Q: The surface this antibody Fv covers on its target, a WYL domain-containing protein, is built largely from strands and takes in the C-terminal tail.

The target is: MDNKEIKILYTNWKGETTIRRIIPKKIVFESNEWHKEEQWCLRAHDCDKDTERTFACKDIKQWTID

The starting design is: VH: EVQLVQSGGGLVQPGRSLRLSCTASGFTFSILFMSWVRQAPGKGLEWVGFILIKANGGTTEYAASVKGRFTISRDDSKSIAYLQMNSLKTEDTAVYYCTRGVFILDYWGQGTLVTVSS VL: DVVMTQSPLSLPVTPGEPASISCRSSQSYRLSENLDLLDWYLQKPGQSPQLLIYLGSNRFSGVPDRFSGSGSGTDFTLKISRVEAEDVGVYYCMQATQNYSATFGPGTKVDIK

Folding the sequences together gives this model.
């Protein structure tokens, strides 16, 4: 990942879709305590929350707008 | 800077095949969805289809007018999107654009003319 | 099937004057209450299309603020507050579905009188 800020259209667990500002770090195929089946995940810095987050790739409706 | 540079195209007879290429630079191609849009001479824009990334299943879909004849693919290691056009018809004559995105088509290639004529 | 219309199909303008283009779709598609799946594109003579407005009203990076998008549901408007000579070309609206298919409007040709 090239460490540049991008925008994604992301649908959260409540079904709400918003534009999110992120810096993508890594795409991994993994399972964790919130989902037992392995799935594609994006580990990124969430610029709006100023925190590291993991986004489910299936919920990313479009990866970049800018 | 984001760039989509297209190649391929040309004059072909009906029933023949062509493959168009779209080479991307200035962004991480493997995280971006890609679409194809065409424009017949003197006409408006027509959506052709898309390809999602591997992380979203690599799914493709096509306009009814080309489904079963056209195939969209991608090579993320080379940053290239492809449009394979089989069983070409005269009504497929158009300038073909690759473009970035599916809901929002934010960057466009320069276009490649395909002429299907006897 | 989604049917898109635009009005007018031809729009002669005088530089410095405002312009308005209407887009209507047969069905409403949105990602959320504020994110209609409707974009606006400009194709200048001899050029590839370029994005102006995305998801109803969001201005794309580098697009002058004289361009604005409004509307919701099935009725959308693109406005140019003061037309400049460089704004000539064909304006298309495009609506996507939640399954990622898309339909363009027929285009509105904007030209200088």
């Amino acid at each position: 990942m090239d460490n540049k800020e991008i925008k994604i259209l992301y649908t959260n667990w409540k079904g709400e879709t918003t534009i999110r500002r992120i810096i993508p770090k890594k795409i991994v195929f993994e399972s964790n305590e919130w989902h037992k089946e392995e799935q594609w995940c994006l580990r990124a810095h969430d610029c709006d929350k100023d925190t590291e987050r993991t986004f489910a790739c299936k919920d990313i409706k479009q990866w970049t707008i800018d | 800077e984001v760039q989509l540079v297209q190649s391929g195209g040309g004059l072909v007879q009906p029933g023949r095949s062509l493959r168009l290429s779209c080479t991307a630079s200035g962004f991480t191609f493997s995280i971006l969805f890609m679409s194809w849009v065409r424009q017949a001479p003197g006409k408006g824009l027509e959506w052709v289809g898309f390809i999602l990334i591997k992380a979203n299943g690599g799914t493709t879909e096509y306009a009814a007018s080309v489904k079963g004849r056209f195939t969209i693919s991608r090579d993320d290691s080379k940053s290239i999107a492809y449009l394979q056009m089989n069983s070409l018809k005269t009504e497929d004559t158009a300038v073909y654009y690759c473009t970035r995105g599916v809901f929002i088509l934010d960057y466009w290639g320069q276009g490649t003319l395909v002429t299907v004529s006897s | 099937d989604v049917v898109m219309t635009q009005s007018p199909l031809s729009l002669p303008v005088t530089p410095g004057e405002p312009a308005s283009i209407s887009c209507r779709s047969s069905q409403s598609y949105r990602l959320s209450e504020n994110l209609d799946l409707l974009d606006w594109y400009l194709q200048k003579p001899g050029q590839s299309p370029q994005l102006l407005i995305y998801l109803g009203s969001n201005r794309f990076s580098g697009v002058p603020d004289r361009f604005s998008g409004s509307g919701s549901g099935t009725d959308f408007t693109l406005k140019i507050s003061r037309v400049e000579a460089e704004d000539v070309g064909v304006y298309y609206c495009m609506q996507a579905t939640q399954n990622y298919s898309a339909t363009f409007g027929p285009g509105t040709k904007v030209d200088i009188k």

How should I read the trials?

A: All structures and binding effects are computed, and none is measured. H: and L: mark the binder's heavy and light chains, and target residues have no prefix. Numbering is sequential along each chain. Each trial builds on, and is compared with, the best design so far.

Q: What do H:I31Q, H:G101Q and L:S32Y do together?

A: They are predicted to be strongly deleterious and are dropped. Originally, H:Ile31 rests against Met1 and Trp63, H:Gly101 grazes Gln62, and L:Ser32 hydrogen-bonds to the Thr17 backbone. The variant cannot be placed reliably, so its contacts offer no explanation.

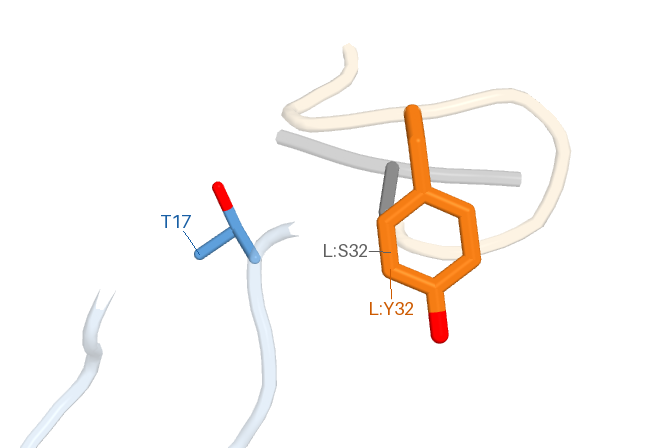
L:S32Y near Thr17, overlaid on the earlier pose, with the old side chain gray, the new one orange and the target blue. The close-ups each come from a single predicted structure, whose polar contacts are dashed; the text goes by what most predictions agree on, which may be fewer bonds.

Q: And H:N56W, H:V102S and L:Y54V?

A: This is expected to be a much weaker binder. Beforehand, H:Asn56 hydrogen-bonds to the Cys57 backbone, the H:Val102 backbone bonds to Gln62, and L:Tyr54 contacts Ile65. No dependable pose emerges, and no single mutation can be blamed.

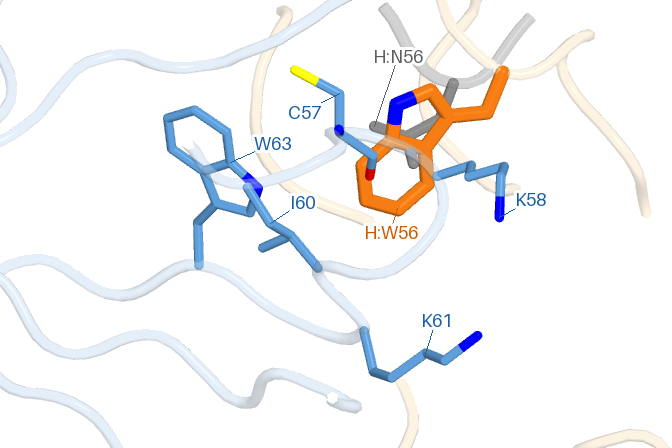
H:N56W with Cys57, Ile60 and Trp63.

Q: What about H:A55S, H:G101A and L:L35D?

A: The modelled interaction gets weaker, so the starting design stays. H:Ala55 originally lies against Trp40 and Cys57, L:Leu35 against Thr17, and H:Gly101 near Gln62. Polar replacements may suit the first two sites poorly, but the new pose is too uncertain to tell.

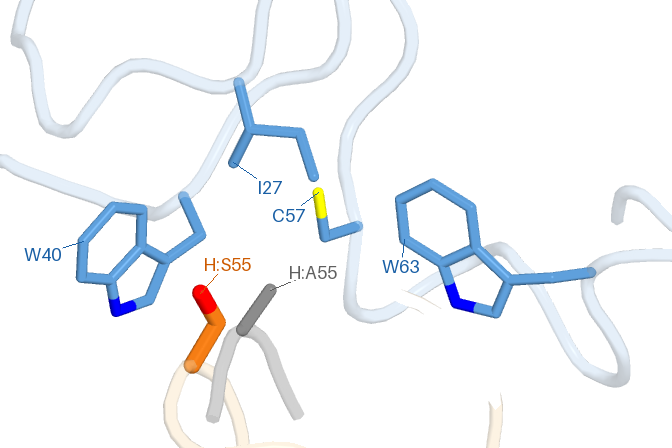
H:A55S overlaid on the earlier pose, near Trp40 and Cys57.

Q: How does H:I53T fare?

A: It is predicted to be neutral and is not kept. This CDR-H2 position loses its packing against Trp63, while L:Leu35 shifts from Thr17 to Thr18 and Ile19. The isoleucine's contact appears dispensable.

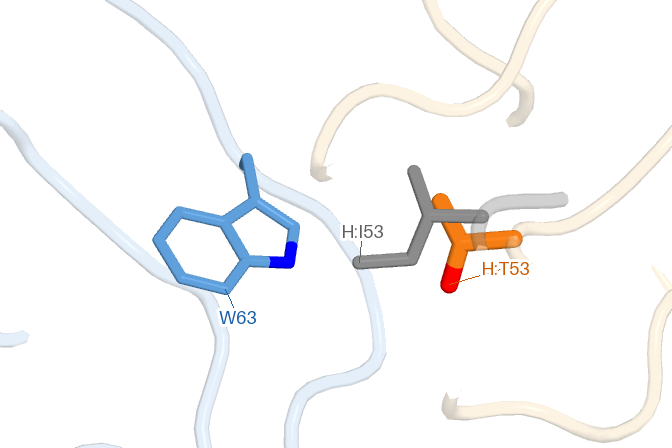
H:I53T beside Trp63.

Q: What happens with H:R100N?

A: It is computed to be favorable and is carried forward. In CDR-H3, arginine only brushes Thr64 and Asp66, and asparagine only brushes Ile65. The gains lie elsewhere: H:Val2 meets Ile65, and H:Phe27 meets Lys4 and Ile6. The smaller residue may let its neighbors settle closer.

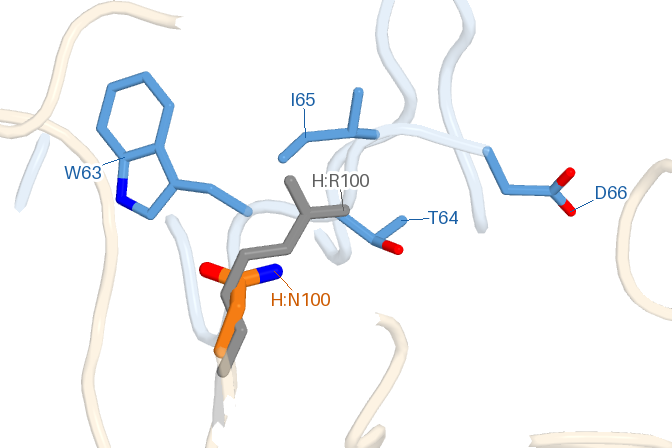
H:R100N with Thr64, Ile65 and Asp66.

Q: And H:I31F?

A: The modelled interaction is about unchanged, so isoleucine stays. Phenylalanine keeps this CDR-H1 position on Trp63 and also reaches Ile27. Elsewhere, H:Phe33 gains Lys61 and H:Tyr107 bonds to the Ile65 backbone, while H:Phe27 loses Lys4. Added contacts need not bring a net benefit.

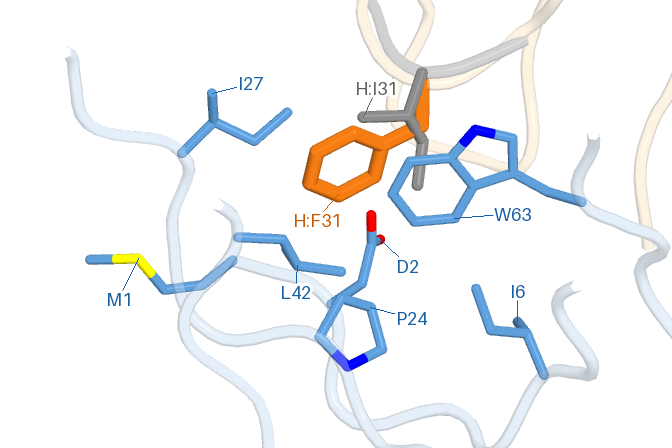
H:I31F with Met1, Pro24, Ile27 and Trp63.

Q: What does H:V102W do?

A: It is predicted to be strongly deleterious. Valine bonds to Gln62 through its backbone, whereas the variant has no reliable pose. A bulky indole may keep that backbone from approaching the target strand.

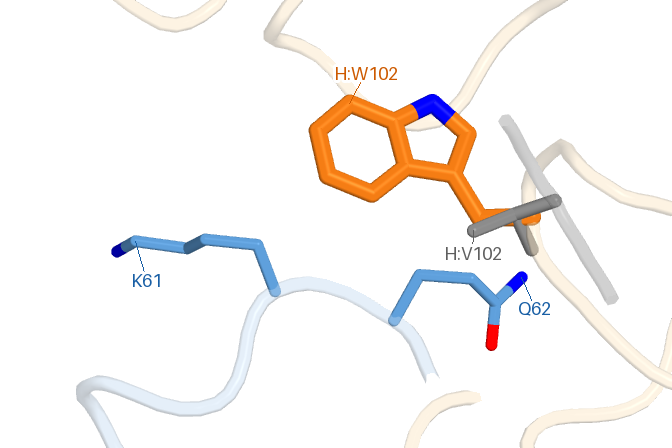
H:V102W beside Lys61 and Gln62.

Q: What about H:D106E?

A: This is expected to be a stronger binder and becomes the best design so far. Aspartate hydrogen-bonds to Thr64 and the Ile65 backbone. Glutamate keeps those bonds, packs against Thr64 and also bonds to the Asp66 backbone, probably because its extra methylene adds reach. Meanwhile, H:Phe33 gains Lys61 and L:Leu35 leaves Thr17.

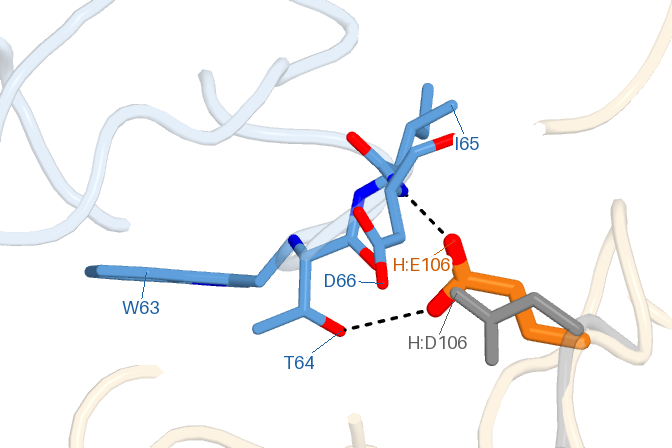
H:D106E with Thr64, Ile65 and Asp66.

Q: And L:Y54S?

A: It is computed to be neutral and is set aside. In the best design so far, this framework tyrosine hydrogen-bonds to Lys7. Serine makes no lasting contact, suggesting that the bond contributes little.

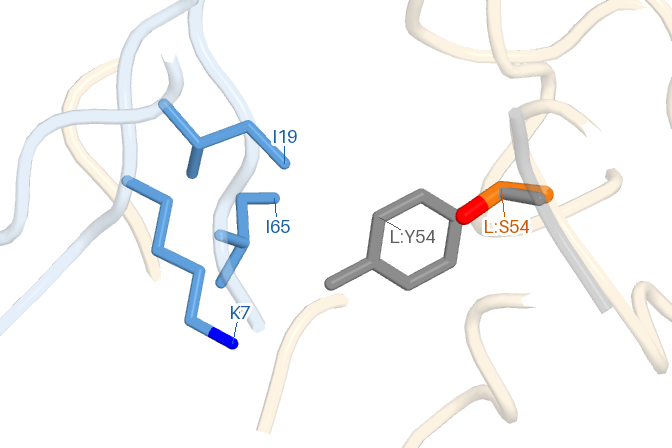
L:Y54S with Lys7, Ile19 and Ile65.

Q: How do H:N56I, H:Y107P and L:L35S fare?

A: Together they are computed to be unfavorable. H:Ile56 touches Cys57 and Lys58, but its side chain cannot make asparagine's hydrogen bond. L:Ser35 only skims Thr17, where leucine packed against Thr18 and Ile19. Neither residue at H:107 holds a steady contact, though proline might distort the loop, since neighboring H:Glu106 loses its bond to Ile65.

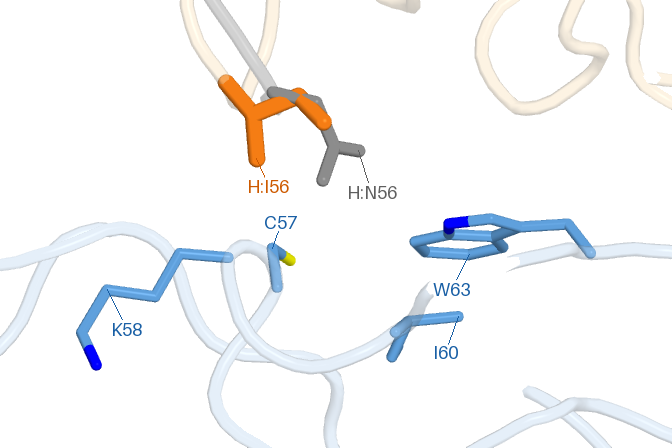
H:N56I with Cys57 and Lys58.

Q: What about H:I53G, H:N56L and H:Y107N?

A: The modelled interaction gets weaker. H:Gly53 gives up Trp63, H:Leu56 trades the Cys57 backbone bond for contact with Lys58, and H:107 still has no steady partner. L:Tyr100 also loses its bond to the Lys61 backbone. A need for hydrogen bonding at H:56 would fit the tryptophan, isoleucine and leucine variants, although none isolates that position.

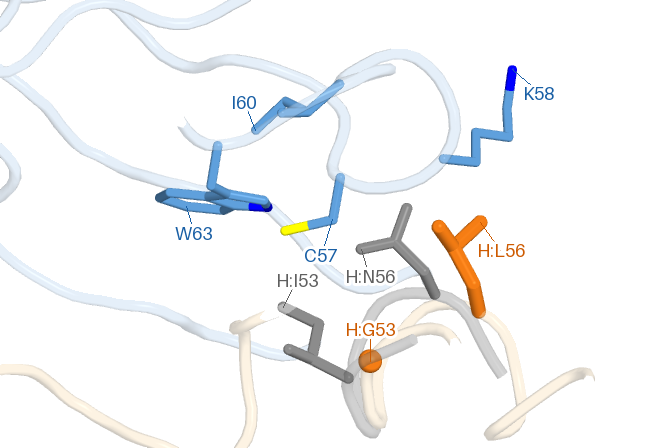
H:N56L and H:I53G with Cys57, Lys58 and Trp63.

Q: And H:L32F, H:N56Q and H:F103I?

A: They are predicted to be strongly beneficial, and all are kept. H:Leu32 has no stable contact at this stage, whereas phenylalanine nestles among Ile6, Trp63, Thr64 and Ile65, a largely hydrophobic patch. H:Gln56 retains the Cys57 backbone bond, and its longer amide also bonds to the Ile60 backbone and to Trp63. H:Ile103 gives up packing against Lys61 and Gln62 but preserves its backbone bond to Gln62. Elsewhere, H:Ile31 gains Pro24, while H:Phe27 leaves Lys4 and Ile6. The new ring and amide are plausible contributors, but the credit cannot be divided.

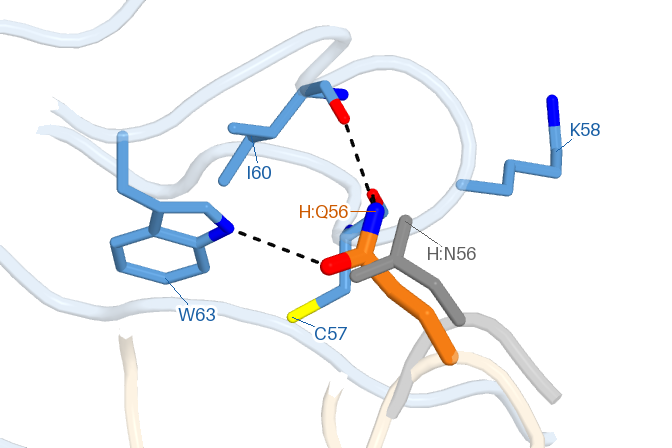
H:N56Q with Cys57, Ile60 and Trp63.

Q: What does H:G101L do?

A: The variant is expected to be a much weaker binder. Glycine lightly touches Gln62, and with leucine no trustworthy pose is found. Variants carrying glutamine or alanine here also lose ground, so there may be no room for a side chain.

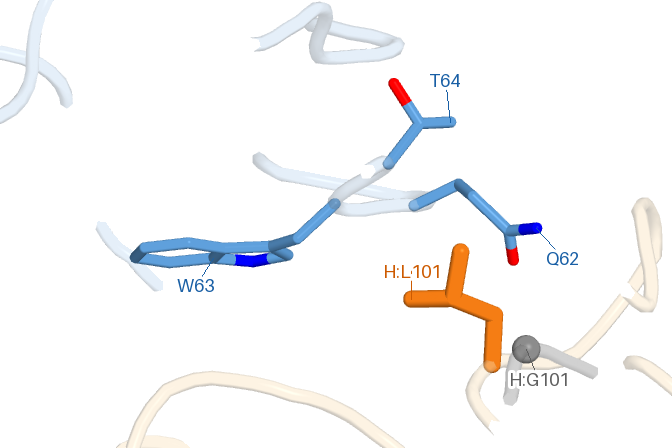
H:G101L with Gln62, Trp63 and Thr64.

Q: What about H:I31W, H:F32N and H:F33E?

A: They are computed to be highly unfavorable. The previous residues all touch Trp63 and between them cover Met1, Ile6 and Pro24. The variant adopts a different pose, in which H:Glu33 forms a salt bridge with Lys26, while H:Trp31 and H:Asn32 merely graze that lysine. The charge pair apparently cannot replace the hydrophobic packing.

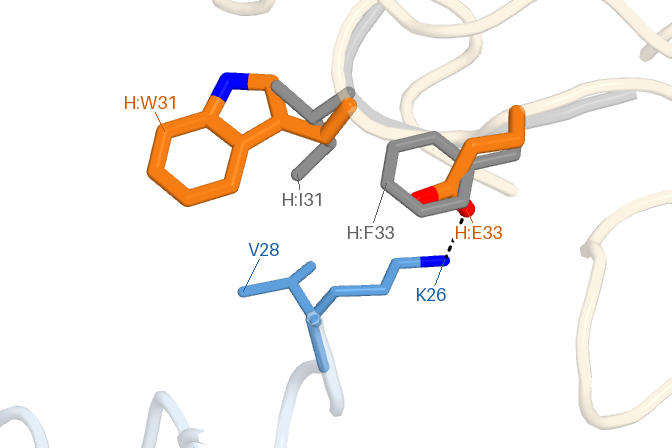
H:F33E and H:I31W near Lys26 and Val28, with the old binder overlaid on the new pose.

Q: And H:E106D?

A: The reversal is predicted to be deleterious, so glutamate stays. Aspartate bonds to Thr64 and the Ile65 backbone but misses the Asp66 backbone. The bonds from H:Gln56 to Trp63 and from H:Tyr107 to Asp66 also go, although L:Tyr54 gains one to Asp66. Glutamate's reach seems to outweigh its closeness to the like charge of Asp66.

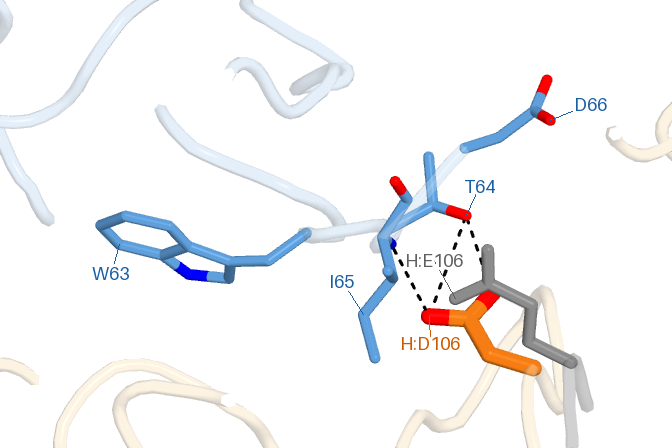
H:E106D with Thr64, Ile65 and Asp66.

Q: Which design is best overall?

A: The one carrying H:L32F, H:N56Q, H:R100N, H:F103I and H:D106E, with the light chain unchanged. It is expected to be a much stronger binder than the start, and its interface is confidently modelled.

Its sequence is: VH: EVQLVQSGGGLVQPGRSLRLSCTASGFTFSIFFMSWVRQAPGKGLEWVGFILIKAQGGTTEYAASVKGRFTISRDDSKSIAYLQMNSLKTEDTAVYYCTNGVIILEYWGQGTLVTVSS VL: DVVMTQSPLSLPVTPGEPASISCRSSQSYRLSENLDLLDWYLQKPGQSPQLLIYLGSNRFSGVPDRFSGSGSGTDFTLKISRVEAEDVGVYYCMQATQNYSATFGPGTKVDIK

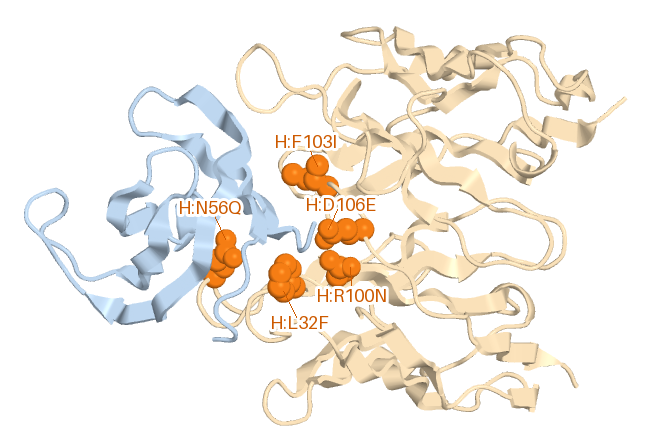
The final complex, with the target pale blue, the binder pale orange and the changed side chains as orange spheres.

Q: What does this target want from a binder?

A: The predictions favor a grip on the stretch from Cys57 to Asp66, centered on Trp63. Hydrophobic side chains at H:31 to H:33 gather around that tryptophan, with aromatic rings at H:32 and H:33. An amide at H:56, glutamine in the best design, bonds to the target backbone, while the backbone of H:102 to H:104 holds Gln62. Near the tail, asparagine is favored over arginine at H:100, and glutamate over aspartate at H:106. H:Ile53 and L:Tyr54 each tolerate a smaller polar replacement.

The predictions argue against enlarging H:Gly101 or placing tryptophan at H:102. Less firmly, because those mutations come in groups, they disfavor hydrophobic residues at H:56 and polar or charged ones in the CDR-H1 cluster.